# Nanobody variants against the Mucor helicase dbp10

The target was the ATP-dependent RNA helicase dbp10 from Mucor.

Target sequence: MAHSNLPQPAIFNHVKHHYDELTTTLQPFLDRHAPNASKLTIDDDNVGRGLICAFANGSSKIEGVMLYLKKPEIQRYLEKQGYKCTPCPASTVIQCVMTNKSSSSLAKL

Starting nanobody, numbered sequentially along its chain: QLQLVESGGGLVQAGGSMRLSCAASRNIDDYTMGWHRQAPGKQRELVAKIAKQFIAYADSVKGRFTISRDNTKNTVYLQMNSLKVEDTAVYYCAARVIETGKYYWGQGTQVTVSS

In silico complex, binder last:
């Protein structure tokens, strides 16, 4: 067959994948790497997969994971956790920096 | 400043295999490296990308193409198996700075798959 239609996920399955990505991938990545990161970056592949990277404080080490989340979804999630996110000049990469460490937890002293 | 030099392209019969190489002028740890291709009359498209932490493929090449890296040589490879006529394109090596998203491009190498 020279031409074919690829199967597309149902809208319901898309919503389920979104929630699963937040709880099973994004939050565990942040828990492991964000405490020792000087900044996070968000990028994408233009086909609906986001990339989040954590830049280790005081080293050249970069940790990262691909997500089935779009860049704005990742950005909104980080901003709710206290990150300030700004776009890089002349690119689609977004840099995010924690502005208040107390806001990274739901409890205050 | 990063320079990228592709090699390994050429003519191959359908069903055959070919390996492309991309040598970078410096360490590649801070980049997402990738291969893009542009077929006649089409827009350039991502084929595969690789960083220390992840690999991703376009759906059209999954299972047939493999991207890999040799960090000691600052080189990435694209192994292309089960080649089809529709894989005919100019293949470009790309490096995207993880921190900023700036792109560096090679000059491209022609891959032609004959039936």
């Amino acid at each position: 067959m020279a031409h074919s239609n690829l199967p597309q996920p149902a809208i319901f399955n898309h919503v389920k994948h979104h929630y699963d990505e937040l709880t099973t991938t994004l939050q565990p990545f942040l828990d492991r790497h964000a405490p020792n990161a000087s900044k996070l970056t968000i990028d994408d592949d233009n086909v609906g997969r986001g990339l989040i990277c954590a830049f280790a404080n005081g080293s050249s080490k970069i940790e990262g994971v691909m997500l089935y989340l779009k860049k704005p979804e990742i950005q909104r999630y980080l901003e709710k956790q206290g990150y300030k996110c700004t776009p890089c000049p002349a690119s689609t990469v977004i840099q995010c920096v924690m502005t208040n460490k107390s806001s990274s937890s739901l409890a205050k002293l | 400043q990063l320079q990228l030099v592709e090699s390994g392209g050429g003519l191959v019969q359908a069903g055959g295999s070919m390996r492309l190489s991309c040598a970078a002028s410096r360490n590649i740890d801070d980049y997402t490296m990738g291969w893009h291709r542009q077929a006649p009359g089409k827009q350039r498209e991502l084929v595969a990308k690789i960083a220390k932490q992840f690999i991703a493929y376009a759906d059209s090449v999954k299972g047939r193409f493999t991207i890999s890296r040799d960090n000691t040589k600052n080189t990435v490879y694209l192994q292309m198996n089960s080649l089809k006529v529709e894989d005919t394109a100019v293949y470009y090596c790309a490096a995207r700075v993880i921190e900023t998203g700036k792109y560096y491009w090679g000059q491209g190498t022609q891959v032609t798959v004959s039936s």

Every structure, gain, loss and tie described here was computed rather than measured.

## Step 1. K52L

For binding to the target, K52L in CDR2 was predicted to be highly beneficial. The lysine had no steady partner, whereas leucine rested against target I62, suggesting that this spot suited a nonpolar side chain. Binder F54 also gained contact with target G64 and V65, and binder K49 a hydrogen bond to target N46, although binder Q53 let go of target G64 and the I62 backbone. This variant became the incumbent, the design carried forward.

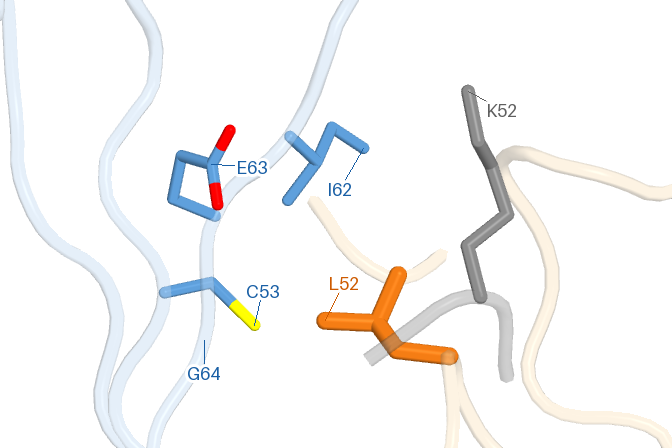
K52L, with the old side chain gray, the new one orange, and target C53, I62, E63 and G64 blue. Only one of the repeated predictions is pictured each time, with dashes for its possible hydrogen bonds; a bond that most other predictions lack is treated as absent in the text.

## Step 2. I98T

Against the incumbent, I98T in CDR3 lost heavily on predicted binding. Isoleucine had lain against target C53 and I62, but the variant could not be placed reliably. Threonine, smaller and more polar, probably covered this hydrophobic patch poorly.

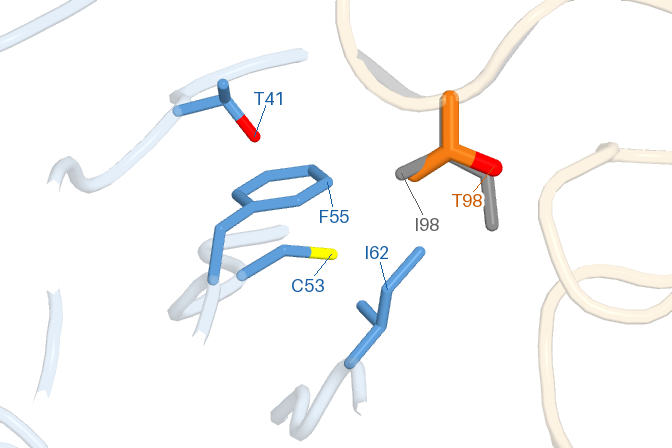
I98T beside target T41, C53, F55 and I62.

## Step 3. F54M

F54M in CDR2 was expected to make the nanobody a much looser binder. Methionine still touched target L51, G64, V65 and M66, but binder K49 lost its hydrogen bonds to target D44 and N46, and binder L52 left target I62. The rigid ring may have steadied its surroundings better than a flexible chain could.

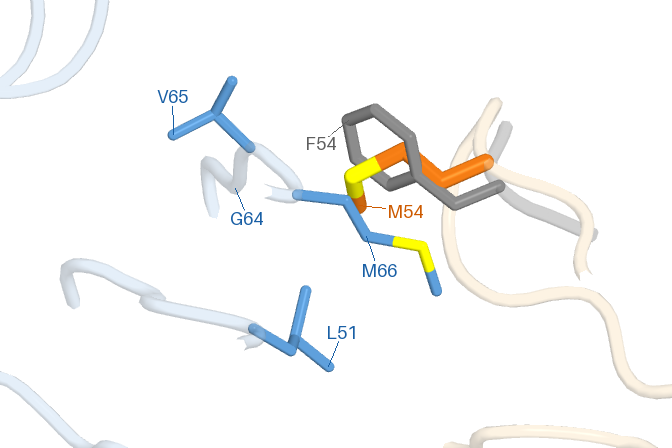
F54M beside target L51, G64, V65 and M66.

## Step 4. T100F and G101L

The CDR3 mutations T100F and G101L were evaluated together, and the prediction was strongly unfavorable. The backbone of binder T100 had hydrogen-bonded to target S91, while binder G101 grazed target S91 and V93. No dependable pose emerged. Added bulk may have crowded the loop, but the blame could not be divided.

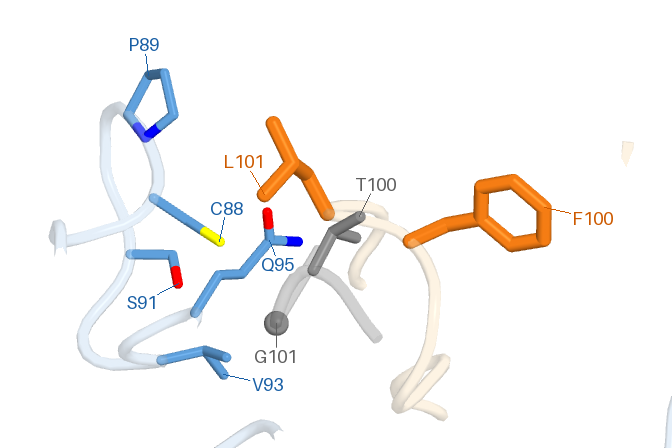
T100F and G101L laid onto the incumbent's pose, near target C88, P89, S91, V93 and Q95.

## Step 5. D30S

D30S in CDR1 was computed to be beneficial for binding and was carried forward. Aspartate had pressed against target I62, which serine only brushed. No new contact explained the gain, though removing a charge from beside a hydrophobic residue may have helped.

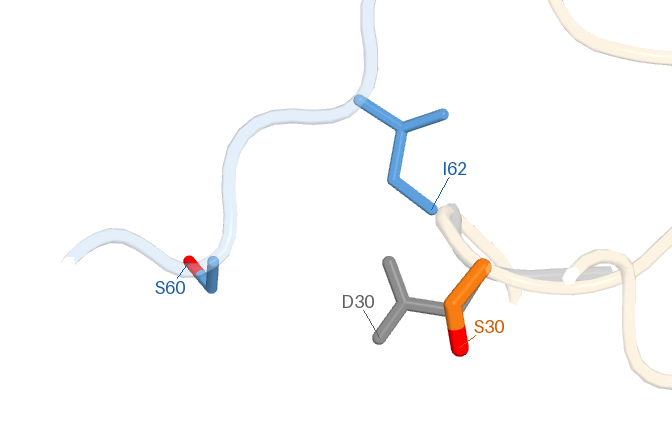
D30S near target S60 and I62.

## Step 6. F54Y and I98F

Against the incumbent, F54Y with I98F lost by a wide margin on modelled binding. At binder position 98, phenylalanine extended the contact from target C53 to L51 and I62. Tyrosine at 54, however, kept target V65 and M66 while giving up L51 and G64. Binder L52 moved from target I62 to G64, and binder A56 left target D45. Either enlargement could have disturbed the fit.

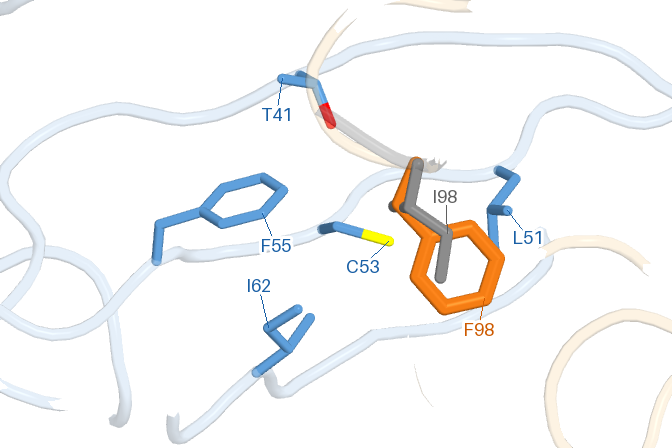
I98F among target T41, L51, C53, F55 and I62.

## Step 7. L52F and A56D

L52F and A56D, both in CDR2, were predicted to give a looser binder. Phenylalanine spread beyond target I62 to L51, C53, E63 and G64, while binder F54 lost target L51 and G64, as though the rings competed. Where alanine had touched target D45, aspartate placed a like charge, although it also formed a salt bridge with target R49. Crowding or repulsion may have outweighed the new contacts.

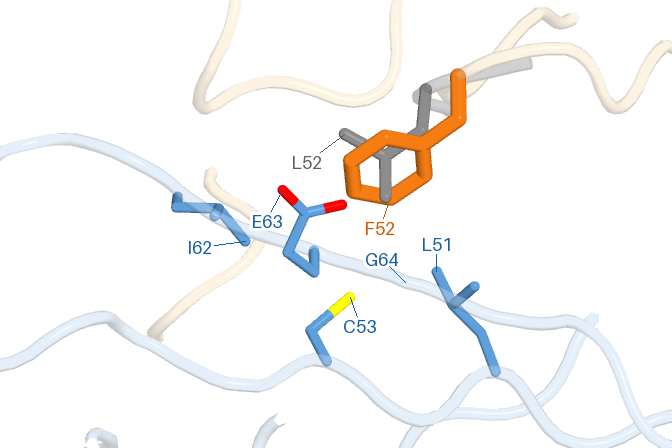
L52F beside target L51, C53, I62, E63 and G64.

## Step 8. I55M and G101L

For I55M in CDR2 with G101L in CDR3, the computed verdict on binding was strongly unfavorable. Binder I55 had made a backbone hydrogen bond to target R49, and binder G101 had skimmed target S91 and V93. The variant's placement was too uncertain to reveal a cause, although G101L had also been part of the loss in step 4.

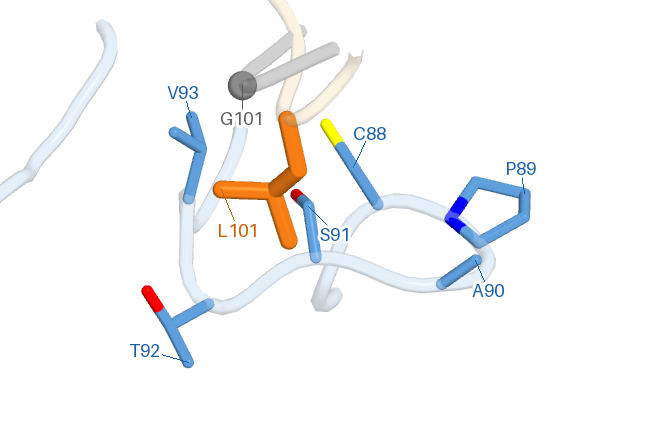
G101L laid onto the incumbent's pose, near target C88 through V93.

## Step 9. R96N

For binding to the target, R96N in CDR3 was predicted to be roughly neutral, and the incumbent stayed. Arginine had formed a salt bridge with target D43 and a hydrogen bond with target T92, whereas asparagine scarcely reached D43. Those polar contacts may have only just repaid the cost of shedding water.

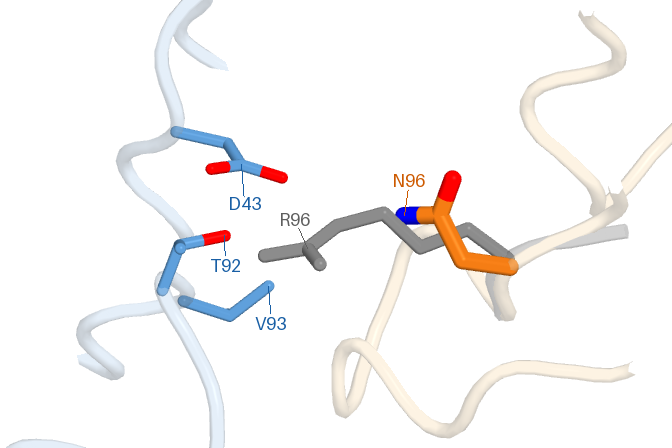
R96N near target D43, T92 and V93.

## Step 10. L52F and F54A

L52F with F54A fell far behind the incumbent on predicted binding. The ring at binder position 52 added target C53, E63 and G64 to the existing I62 contact, but alanine at 54 retained only target M66. A ring nearby apparently could not replace the one removed.

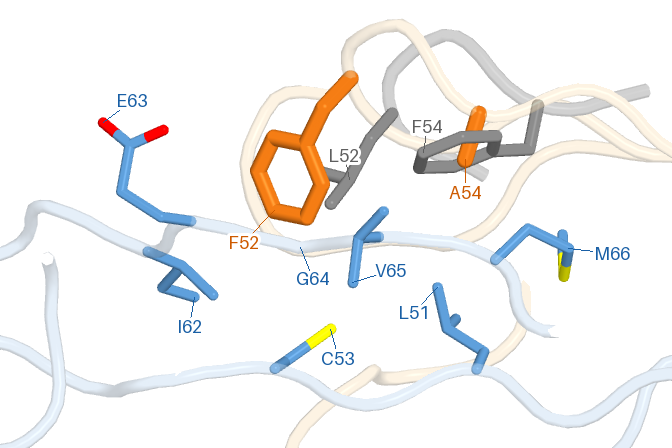
L52F and F54A beside target L51, C53 and I62 through M66.

## Step 11. F54M and G101Q

F54M with G101Q was expected to loosen binding greatly. The pose shifted, and methionine traded target G64 and V65 for D43, D44 and D45. Glutamine, unlike glycine, lay firmly against target C88, S91 and V93 and hydrogen-bonded to S91, while binder K49 switched to target D43 and T92. These new contacts did not rescue F54M, which had already fared badly alone.

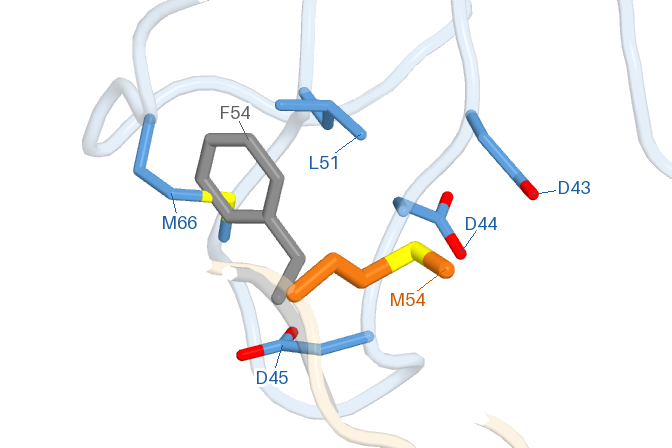
F54M near target D43, D44, D45, L51 and M66, with the incumbent laid onto the new pose.

## Step 12. I55W

I55W was assessed for its effect on binding, and the prediction was strongly unfavorable. The backbone hydrogen bond to target R49 disappeared, and tryptophan met target H3 instead. Binder L46 and K49 also lost contact with target N46, suggesting that the bulky ring had displaced this side of the nanobody.

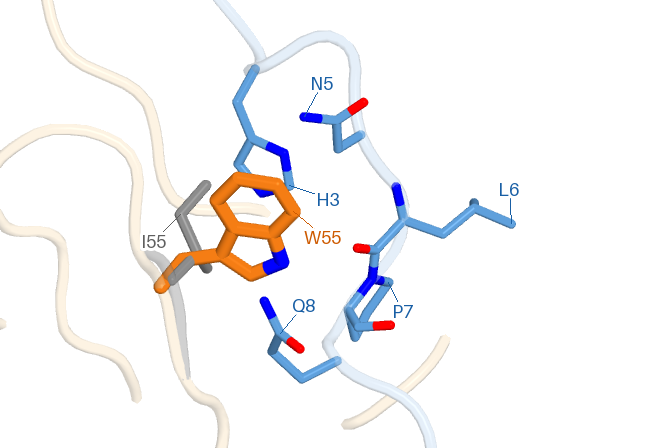
I55W near target H3 and N5 through Q8, with the incumbent laid onto the new pose.

## Step 13. K49Q and R96K

Together, K49Q in CDR2 and R96K in CDR3 were predicted to benefit binding, and both entered the incumbent. Lysine at 96 kept the salt bridge to target D43 but not the hydrogen bond to T92. Glutamine at 49 gave up hydrogen bonds to target D44 and N46 and only brushed D45. These thinner contacts did not explain the gain, and neither mutation was tested alone.

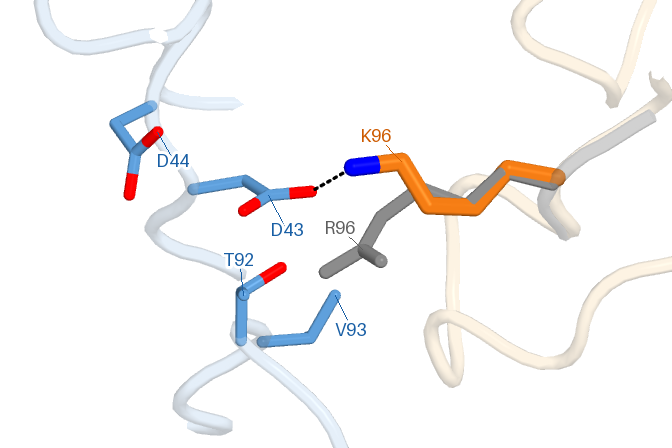
R96K near target D43, D44, T92 and V93.

## Step 14. E99L

Against the incumbent, E99L in CDR3 roughly tied on predicted binding and was not kept. Leucine lost the packing and salt bridge with target K39, but preserved contact with target F55 and the backbone hydrogen bond to target Q95. New contacts, from binder Q49 to target D45 and binder I98 to target F55, may have compensated.

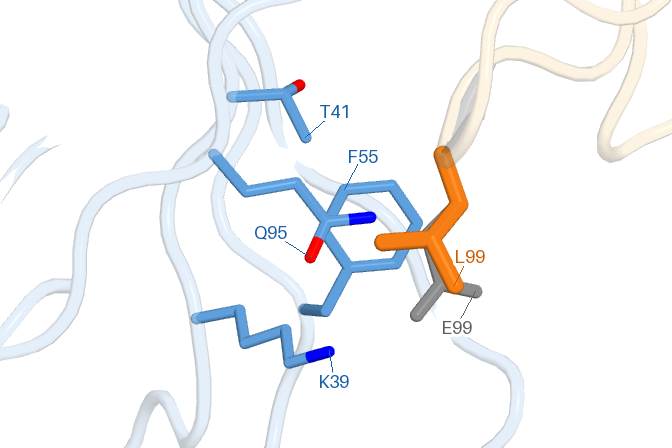
E99L beside target K39, T41, F55 and Q95.

## Step 15. F54L and G101P

F54L with G101P was predicted to make a far looser binder, for which no trustworthy pose was found. Leucine may have covered target L51 and G64 through M66 less well than the ring, or proline may have distorted CDR3 beside target S91 and V93.

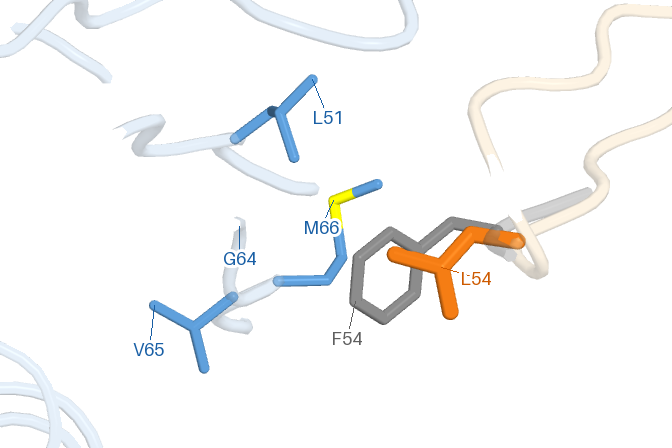
F54L laid onto the incumbent's pose, beside target L51, G64, V65 and M66.

## Step 16. T100M

For T100M, the computed call on binding was strongly unfavorable. The incumbent had a backbone hydrogen bond from this position to target S91, but the variant could not be positioned with confidence. Threonine branches at its beta carbon, and unbranched methionine may have supported the loop's shape less well.

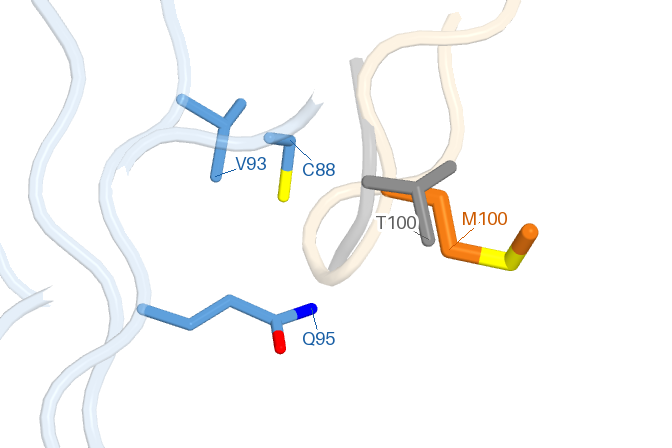
T100M laid onto the incumbent's pose, near target C88, V93 and Q95.

## Step 17. T100I

T100I was predicted to be about neutral for binding and was not adopted. The backbone hydrogen bond to target S91 survived. Isoleucine shares threonine's beta branch, which methionine and phenylalanine lack, so shape seemed to matter more than the hydroxyl.

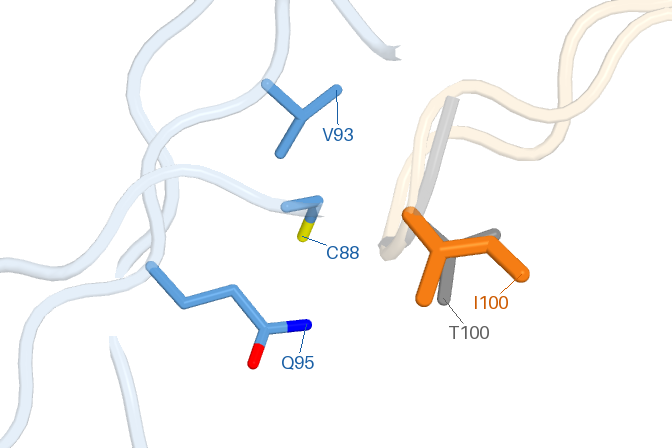
T100I near target C88, V93 and Q95.

## Step 18. E99M

E99M drew about level on modelled binding, leaving the incumbent in place. Methionine kept the packing against target K39 and F55 and the backbone hydrogen bond to target Q95, and binder I98 again reached target F55. As with leucine, the salt bridge appeared dispensable.

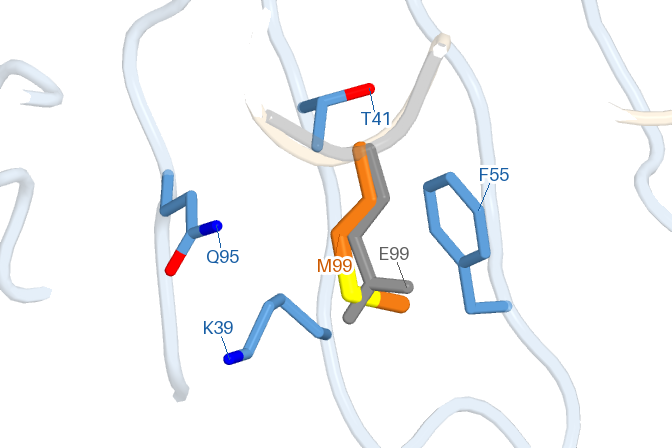
E99M beside target K39, T41, F55 and Q95.

## The resulting design and the target's preferences

The best design, from step 13, carried D30S, K49Q, K52L and R96K. It ranked far above the start in predicted binding, and its interface was modelled with confidence.

Final sequence: QLQLVESGGGLVQAGGSMRLSCAASRNIDSYTMGWHRQAPGKQRELVAQIALQFIAYADSVKGRFTISRDNTKNTVYLQMNSLKVEDTAVYYCAAKVIETGKYYWGQGTQVTVSS

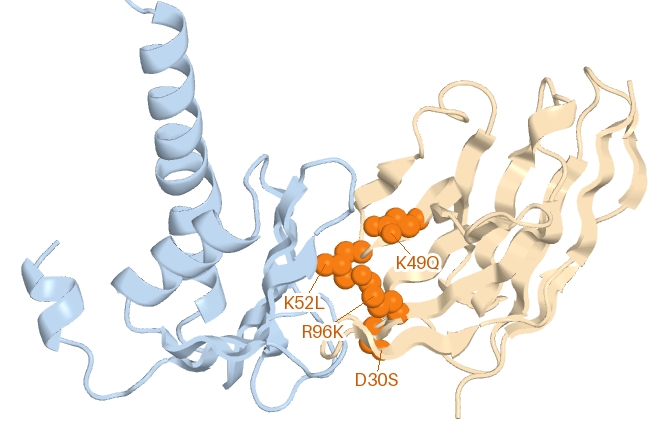
The final complex, with the target pale blue, the binder pale orange and the side chains that differ from the start as orange spheres.

The predictions favored a hydrophobic center: binder L52 against target I62, binder F54 across target L51 and G64 through M66, and binder I98 against target C53 and I62. Around it, binder I55, E99 and T100 made backbone hydrogen bonds to target R49, Q95 and S91, respectively. Position 100 appeared to need a beta-branched side chain, whereas charge at 96 or 99 seemed optional. Serine was preferred to aspartate at binder position 30, and binder Q49 and K96 were favored as a pair.

The predictions disfavored lysine at binder position 52, methionine at 54 or 100, tryptophan at 55 and threonine at 98. Every variant that replaced binder F54 did much worse. Phenylalanine at 52, aspartate at 56 and replacements of binder G101 appeared only in losing combinations, so the case for avoiding each was less certain.